Researcher: What is the target, and what are the two starting sequences?

Modeller: The target is a MarR family transcriptional regulator from Acidimicrobiia, and the sequence may be just one domain of it. The binder is a nanobody. Both chains are numbered sequentially from their first residue, so the nanobody numbers follow no antibody scheme.
Target sequence: MAEVDLTLAQYRVLVFVDGVDRPATEVARLLGVSPSTLTSVVDGLCGRDLVQRLSDPADGRRVVLSITDDGRARVARADAAVADRLSGLLARLGPERASAALDGLDLLNEAMDDYLREHFGGRR
Starting nanobody: QVQLVESGGGLVQAGGTLKLSCAASGSISSALSMAWYRQAPGKQRELVASITGSGITNYADSVKGRFTISKDNAENTLYLRMNSLKPEDTAVYYCKAQEIKRFRRYDYWGQGTQVTVSS

A model of the two together, with the target as the first chain:
């Protein structure tokens, strides 16, 4: 995260809104933080033009978080950095153990998808 | 989404050379494992060569010393140079890319390009 100048909280917000606008209350719930904590994180992101606040068309009192073009570019760089680090770790295991680790990751993602379906309607 | 398009296949005499290309769309260049597979009529698809994001290569025994895998990250293109071609190299050649994004594995396949080696 440091190499792309993002905190973990900032990165997670960007991931949650990458490709989908979300109410701020939903993002706070997904992140597991209070609304005031989310507001602080989002203020930082807005100040850097990575996220913008929009009015909810269904309820003008609600705030909807939307990623900007710069936000998409920043999260893509962060994703690439994480993927590169994971690839390096897998290389240290050798082919057989790396394959087993990836199979394990597939299983954890299946369990995660089931959990999200039960608690958030399949949102990711 | 990643799209892969192979080219460079064709008919060639035994002992000849071909260079296959696989053009990839977009932003997958540095984090992917990429590979060439082939499938001859009546046989299972088999790995021919692979290259990791860090540049580590692997080759099937049947092609070692004759085939070279490489990639050009600036062009988002994977290559397979095939020298000393034999009739048993005749197959449809497929480009494969593997991406790990947010801890999920994604595999992408091209449509394939035919290589025919005549005796």
């Amino acid at each position: 995260m440091a190499e792309v100048d993002l905190t973990l909280a900032q990165y997670r917000v960007l991931v949650f809104v990458d490709g989908v606008d979300r109410p701020a209350t939903e993002v706070a719930r997904l992140l597991g933080v209070s609304p005031s904590t989310l507001t602080s994180v989002v203020d930082g992101l807005c100040g850097r033009d990575l996220v913008q606040r929009l009015s909810d068309p269904a309820d003008g009192r609600r705030v909807v978080l939307s990623i900007t073009d710069d936000g998409r570019a920043r999260v893509a760089r962060a994703d690439a950095a994480v993927a590169d680090r994971l690839s390096g770790l897998l290389a240290r295991l050798g082919p057989e153990r790396a394959s087993a680790a990836l199979d394990g990751l597939d299983l954890l993602n299946e369990a995660m998808d089931d959990y999200l379906r039960e608690h958030f309607g399949g949102r990711r | 989404q990643v799209q892969l398009v192979e080219s460079g296949g064709g008919l060639v005499q035994a002992g000849g050379t071909l260079k296959l290309s696989c053009a990839a769309s977009g932003s997958i260049s540095s984090a992917l494992s990429m590979a060439w597979y082939r499938q001859a009529p009546g046989k299972q698809r088999e790995l021919v060569a692979s290259i990791t994001g860090s540049g580590i290569t692997n080759y099937a025994d049947s092609v070692k010393g004759r085939f070279t895998i490489s990639k050009d990250n600036a062009e988002n293109t994977l290559y397979l140079r095939m020298n000393s071609l034999k009739p048993e190299d005749t197959a449809v050649y497929y480009c494969k890319a593997q991406e790990i994004k947010r801890f999920r594995r994604y595999d992408y396949w091209g449509q394939g390009t035919q290589v025919t080696v005549s005796s």

Researcher: How does the starting design sit?

Modeller: In the model, its CDR3 loop lies across target helices that mix greasy and acidic residues. The binder's Ile100 packs against the target's Leu86 and Leu102, and its Phe103 against Val82 and Leu105. Three binder arginines face target acids: Arg102 pairs with Asp18 and Asp79, Arg104 with Asp113, and Arg105 with Asp103 and Asp106. Structures and binding effects alike are calculated here; none is a laboratory measurement.

Researcher: The first trial is Ile100Val, in CDR3. Does it improve binding to the target?

Modeller: No, it's predicted to be roughly neutral, so the working design stays as it is. Val100 keeps the contact with the target's Leu86 but loses the one with Leu102. Valine is smaller yet still greasy, which probably explains why so little changes.

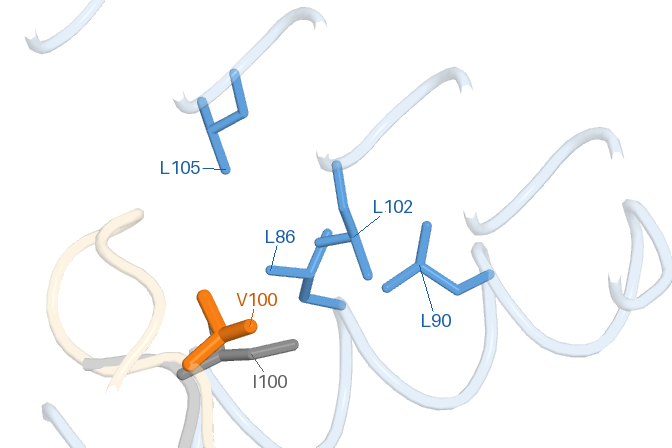
Ile100Val beside the target's Leu86, Leu90, Leu102 and Leu105, with the old side chain gray, the new one orange and the target blue. These views use one predicted model apiece and draw its polar contacts as dashes; the text follows the consensus of the predictions, so the two can differ.

Researcher: Next, Arg102Asn/Arg104Leu, two CDR3 positions facing target acids. Helps, hurts, or neutral?

Modeller: Hurts, and badly, by prediction; the working design is kept. Arg102 pairs with the target's Asp18 and Asp79, and Arg104 with Asp113. Neither replacement carries a charge, and the model finds no clear placement for the variant. Losing positive charge beside these acids is the likely problem, though the trial can't divide the blame.

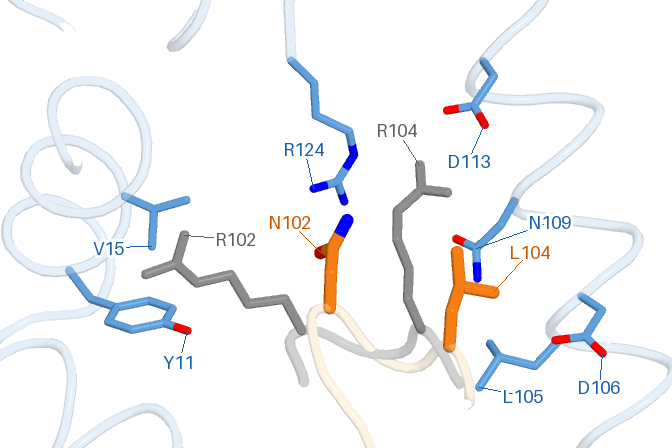
Arg102Asn/Arg104Leu laid onto the earlier pose, near the target's Tyr11, Val15, Leu105, Asp106, Asn109, Asp113 and Arg124.

Researcher: Summarise the binding consequence of Phe103Pro/Arg105Tyr, also in CDR3.

Modeller: Strongly reduced binding, as modelled, so the working design carries on unchanged. Phe103 packs on the target's Val82 and Leu105, and its backbone hydrogen-bonds to Asn109; Arg105 pairs with Asp103 and Asp106. The variant has no well-defined pose. The pair removes an aromatic ring and a positive charge, either of which could matter.

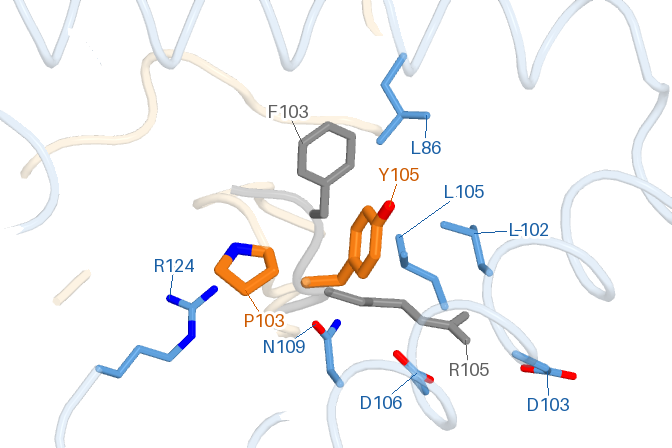
Phe103Pro/Arg105Tyr laid onto the earlier pose, near the target's Leu86, Leu102, Asp103, Leu105, Asp106, Asn109 and Arg124.

Researcher: Does Arg105Pro, on its own, improve binding?

Modeller: No, it is predicted to make binding worse, and the working design remains. Pro105 still packs on the target's Asp106, but both salt bridges and the contact with Leu102 are gone. Ile100 picks up a contact with the target's Ala83, which evidently doesn't compensate. The missing charge is the simplest explanation.

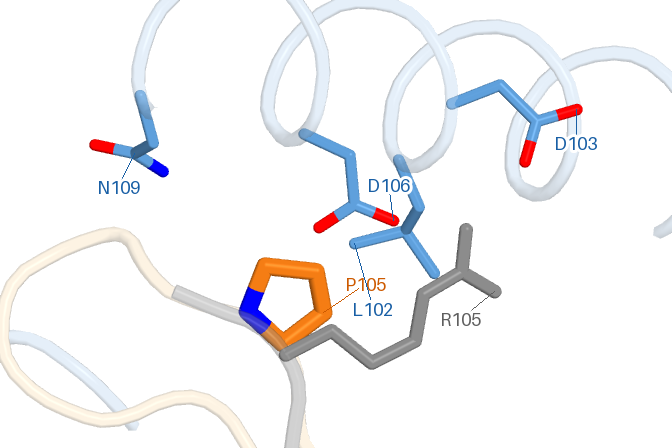
Arg105Pro beside the target's Leu102, Asp103, Asp106 and Asn109.

Researcher: Rate Arg102Lys: one positive side chain for another, near the target's Asp18 and Asp79.

Modeller: Helps, according to the predictions, and Lys102 enters the working design. It keeps the salt bridge to the target's Asp18 and packs on Val15 and Asp18. The side chain's salt bridge to Asp79 gives way to a backbone hydrogen bond to that residue. Nearby, the binder's Leu32 now packs on Leu86, while Phe103 gains Tyr11 and loses Leu105. Lysine retains the charge this acidic spot seems to need, and the new backbone bond may add to it.

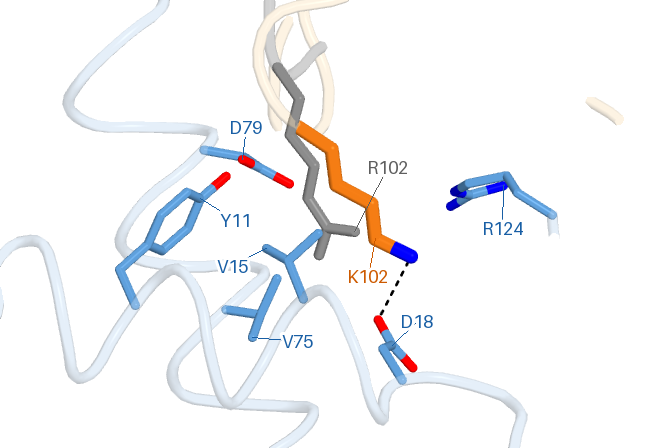
Arg102Lys beside the target's Tyr11, Val15, Asp18, Val75, Asp79 and Arg124.

Researcher: What is the binding consequence of Asn58Ser/Ile100Pro, one change in CDR2 and one in CDR3?

Modeller: Greatly reduced binding is expected; the working design stands. Asn58 only grazes the target's Pro95, whereas Ile100 packs on Leu86. With both changed, no convincing pose emerges. Proline's rigidity may disturb the CDR3 loop, but the two substitutions are not separated here.

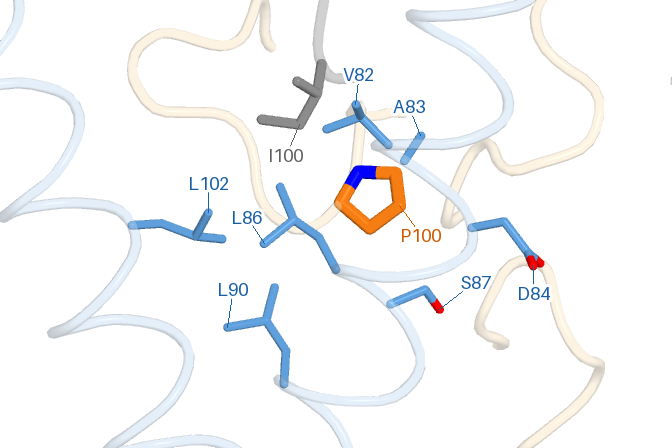
Ile100Pro laid onto the earlier pose, near the target's Val82, Ala83, Asp84, Leu86, Ser87, Leu90 and Leu102.

Researcher: Does Ser30Gly, in CDR1, improve binding?

Modeller: No, the prediction is roughly neutral, and the working design does not change. Serine and glycine alike make only light contact with the target's Ala80 and Ala83. With so little side chain engaged, there is probably little to lose.

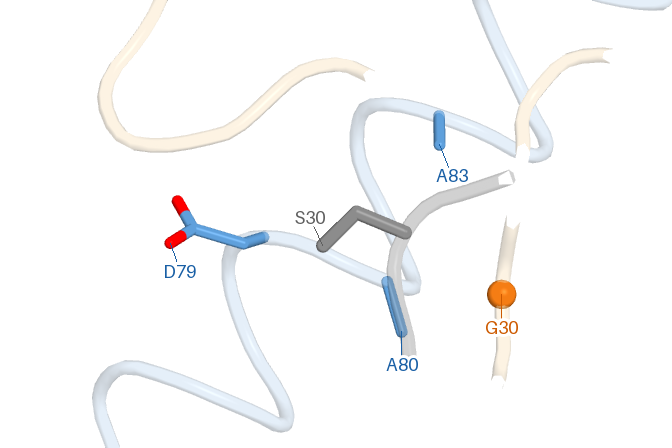
Ser30Gly beside the target's Asp79, Ala80 and Ala83.

Researcher: Gln98Asn, at the start of CDR3, shortens a polar side chain. Helps, hurts, or neutral?

Modeller: Hurts, in the model's estimate, so Gln98 stays in the working design. Both residues make the same slight contact with the target's Leu102. The listed contacts don't explain the loss.

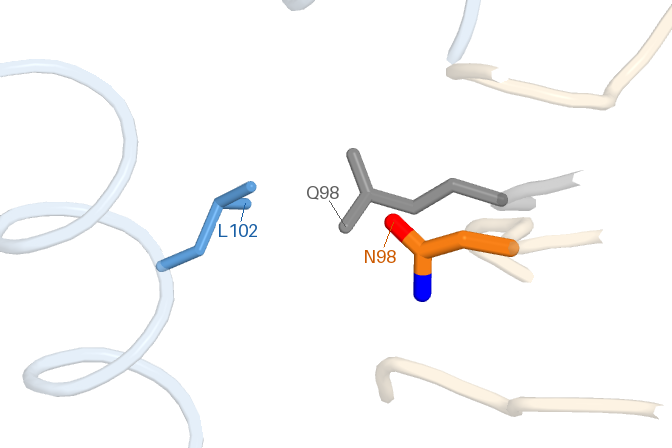
Gln98Asn beside the target's Leu102.

Researcher: Summarise the effect of Arg105Asn, which puts a neutral polar residue opposite the target's Asp103 and Asp106.

Modeller: Much reduced binding, by prediction; the working design keeps Arg105. Its two salt bridges and its packing on the target's Leu102 have no dependable replacement, since the variant's pose is unclear. Asparagine is polar but uncharged, so polarity alone is apparently not enough beside these acids.

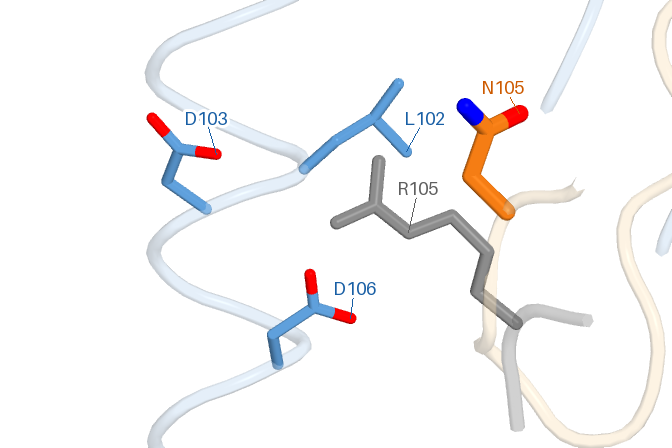
Arg105Asn beside the target's Leu102, Asp103 and Asp106.

Researcher: Does Ile100Leu improve binding? The two side chains are equal in size but branch differently.

Modeller: Yes, it is predicted to, and Leu100 joins the working design. Ile100 packs on the target's Leu86 alone; Leu100 reaches Val82, Ala83 and Leu86. The binder's Leu32 gives up a contact with Leu90. Leucine's shape seems to fill this greasy patch more fully.

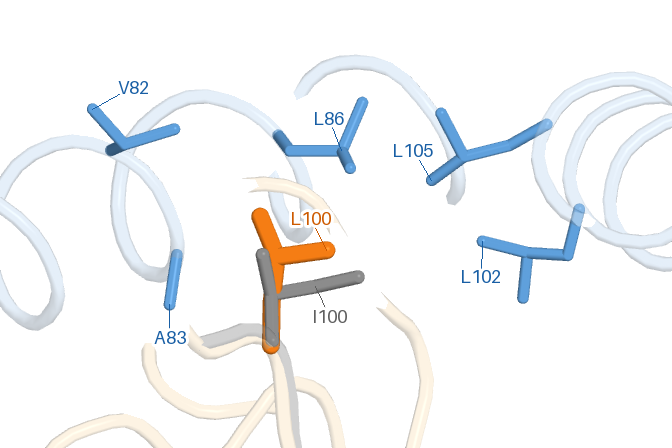
Ile100Leu beside the target's Val82, Ala83, Leu86, Leu102 and Leu105.

Researcher: Rate Thr52Ser, in CDR2.

Modeller: Neutral, as far as the predictions show, and the working design keeps Thr52. Threonine brushes the target's Ser87; serine brushes Ser87 and Ala91. The residues are similar and the contacts faint, so a small effect is unsurprising.

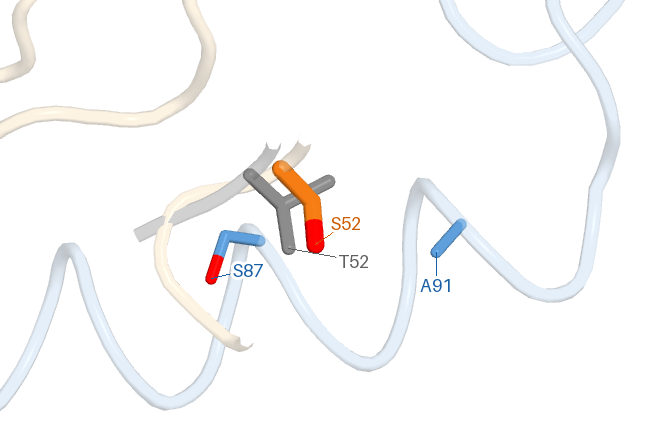
Thr52Ser beside the target's Ser87 and Ala91.

Researcher: What does Leu100Trp, a much larger greasy side chain, do to binding?

Modeller: Reduced binding is predicted, so Leu100 remains in the working design. Trp100 packs on the target's Ala83, Leu86, Leu102 and Leu105, but loses Val82. Around it, Lys101 gains packing on Asp79, Ser30 loses that same residue, and Phe103 lets go of Val82. The bulk of tryptophan probably displaces its neighbours, so more contacts at one position don't mean a better fit overall.

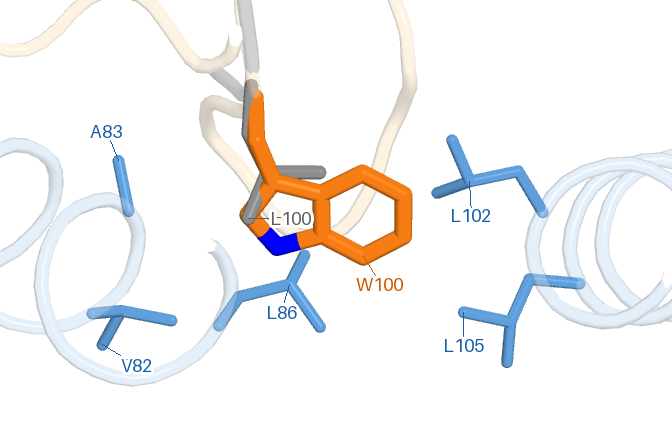
Leu100Trp beside the target's Val82, Ala83, Leu86, Leu102 and Leu105.

Researcher: Does Leu32Asp, in CDR1, improve binding?

Modeller: No, it is predicted to make binding far worse; the working design retains Leu32. That leucine packs on the target's Ala83, Leu86 and Leu102, and the aspartate variant has no settled pose. A negative charge is a poor match for greasy neighbours, and the acids nearby likely make it less welcome still.

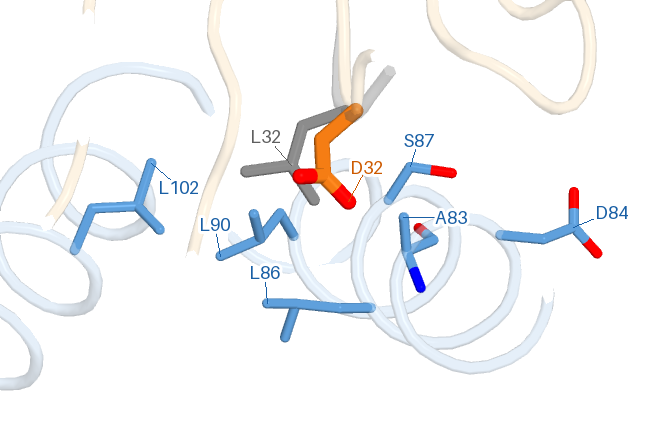
Leu32Asp laid onto the earlier pose, near the target's Ala83, Asp84, Leu86, Ser87, Leu90 and Leu102.

Researcher: Ser30Phe/Lys101Arg changes CDR1 and CDR3 together. Helps, hurts, or neutral?

Modeller: Hurts, by prediction, and neither substitution is carried forward. Ser30 packs on the target's Asp79, while Phe30 packs on Ala80 instead. Position 101 touches Asp79 only lightly before and after. Phenylalanine's bulk could be the cause, but the paired trial leaves that open.

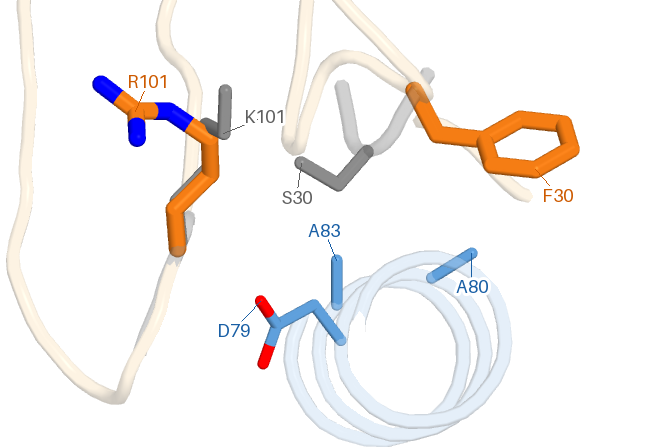
Ser30Phe/Lys101Arg beside the target's Asp79, Ala80 and Ala83.

Researcher: Summarise the consequence of Leu100Asn.

Modeller: Sharply reduced binding in the predictions; Leu100 stays in the working design. It packs on the target's Val82, Ala83 and Leu86, and with asparagine the model can't place the variant reliably. A polar side chain is likely a poor substitute in so greasy a patch.

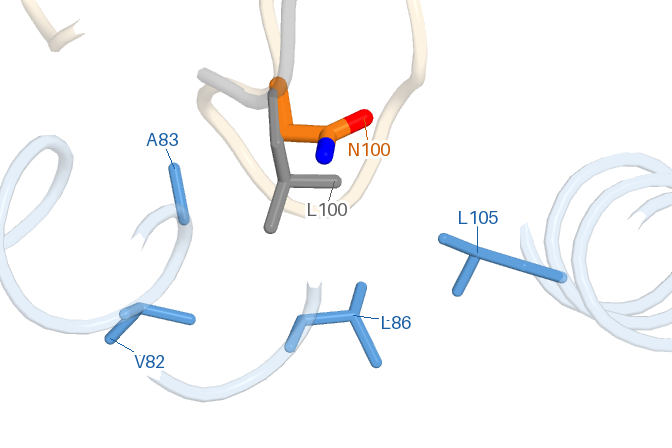
Leu100Asn laid onto the earlier pose, near the target's Val82, Ala83, Leu86 and Leu105.

Researcher: Does Gly53Gln/Asn58His, both in CDR2, improve binding?

Modeller: Yes, the pair is predicted to, and both substitutions enter the working design. Gln53 lightly touches the target's Asp84 and Ser87, where Gly53 touches only Ser87. His58 packs on Pro95, where Asn58 has no steady contact. The backbone of the binder's Leu32 also gains a hydrogen bond to Ser87. Larger side chains plausibly extend the CDR2 contact, but the gain belongs to the pair.

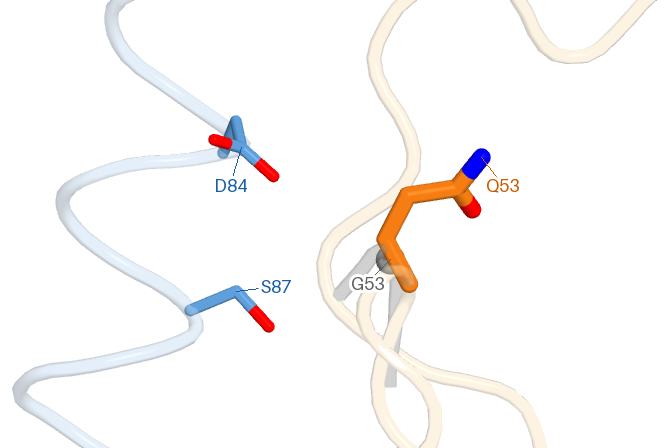
Gly53Gln beside the target's Asp84 and Ser87.

Researcher: Rate Leu32Val, a trim that stays greasy.

Modeller: Hurts, as predicted, so the working design keeps Leu32. Val32 holds the target's Ala83 and Ser87, including the backbone hydrogen bond, but loses Leu86 and Leu102. Leu100 also drops Val82, while Thr52 gains Ala91 and Gln53 gains a backbone bond to Ser87. The smaller side chain probably leaves the leucines underfilled.

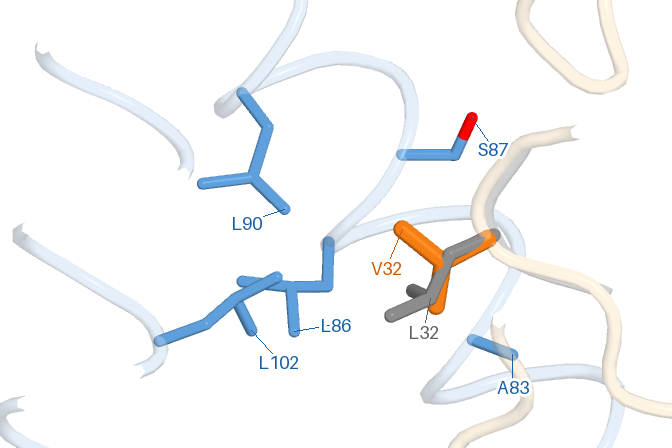
Leu32Val beside the target's Ala83, Leu86, Ser87, Leu90 and Leu102.

Researcher: And the consequence of Leu32Ile/Lys102Arg, which restores the starting arginine at 102?

Modeller: Heavily reduced binding is predicted, and the working design is unchanged. Ile32 loses the target's Leu86 and Leu102. Arg102 bridges Asp18 and Asp79 but lacks lysine's backbone bond to Asp79. Leu100, Lys101 and Phe103 each gain a contact, while Ser30, Leu47 and Ile56 each lose one. Poorer packing at 32 may contribute, but the shares can't be separated.

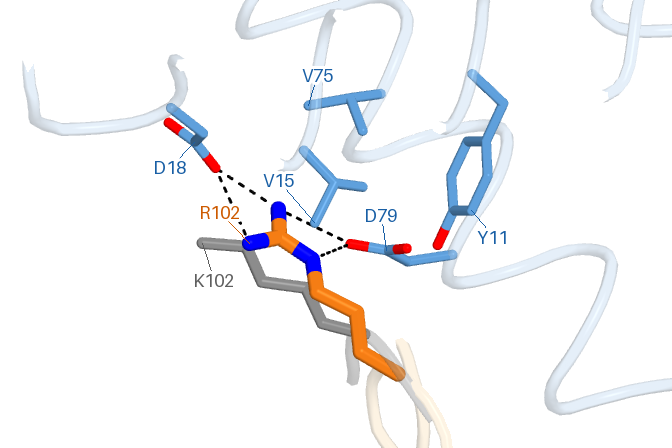
Lys102Arg beside the target's Tyr11, Val15, Asp18, Val75 and Asp79.

Researcher: Which design is best overall?

Modeller: The one carrying Arg102Lys, Ile100Leu and Gly53Gln/Asn58His. It is predicted to bind far better than the start, with a confidently modelled interface, though whether it really binds is unknown.
Final nanobody: QVQLVESGGGLVQAGGTLKLSCAASGSISSALSMAWYRQAPGKQRELVASITQSGITHYADSVKGRFTISKDNAENTLYLRMNSLKPEDTAVYYCKAQELKKFRRYDYWGQGTQVTVSS

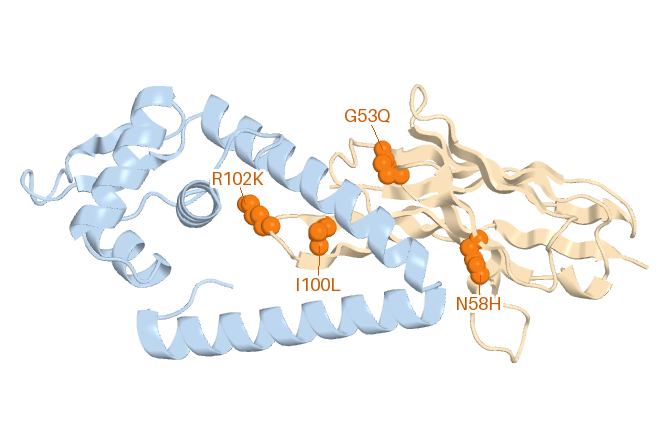
The whole final complex, with the target pale blue, the binder pale orange, and the side chains that differ from the start as orange spheres.

Researcher: So what does this target want from a binder?

Modeller: The predictions favor greasy side chains of the right size flanked by positive ones. At 100, leucine suits the patch around the target's Val82, Ala83 and Leu86; valine matches isoleucine, tryptophan overshoots and asparagine fails. At 32, leucine is favored: valine is worse and aspartate far worse, while isoleucine is tried only alongside Lys102Arg.

Position 105 calls for arginine facing Asp103 and Asp106, since proline and asparagine both lose out. At 102, lysine beats arginine in the one direct comparison. Phe103 and Arg104 look worth keeping for their contacts, but they change only in pairs, so their own weight is unproven.

In CDR2, Gln53 and His58 are favored together. Ser30Gly and Thr52Ser make little difference, so those spots look tolerant of small changes. Gln98 is best left alone, for reasons the contacts don't show. Above all, the predictions advise against removing positive charge opposite the target's acids, or putting polar or acidic groups against its greasy patch.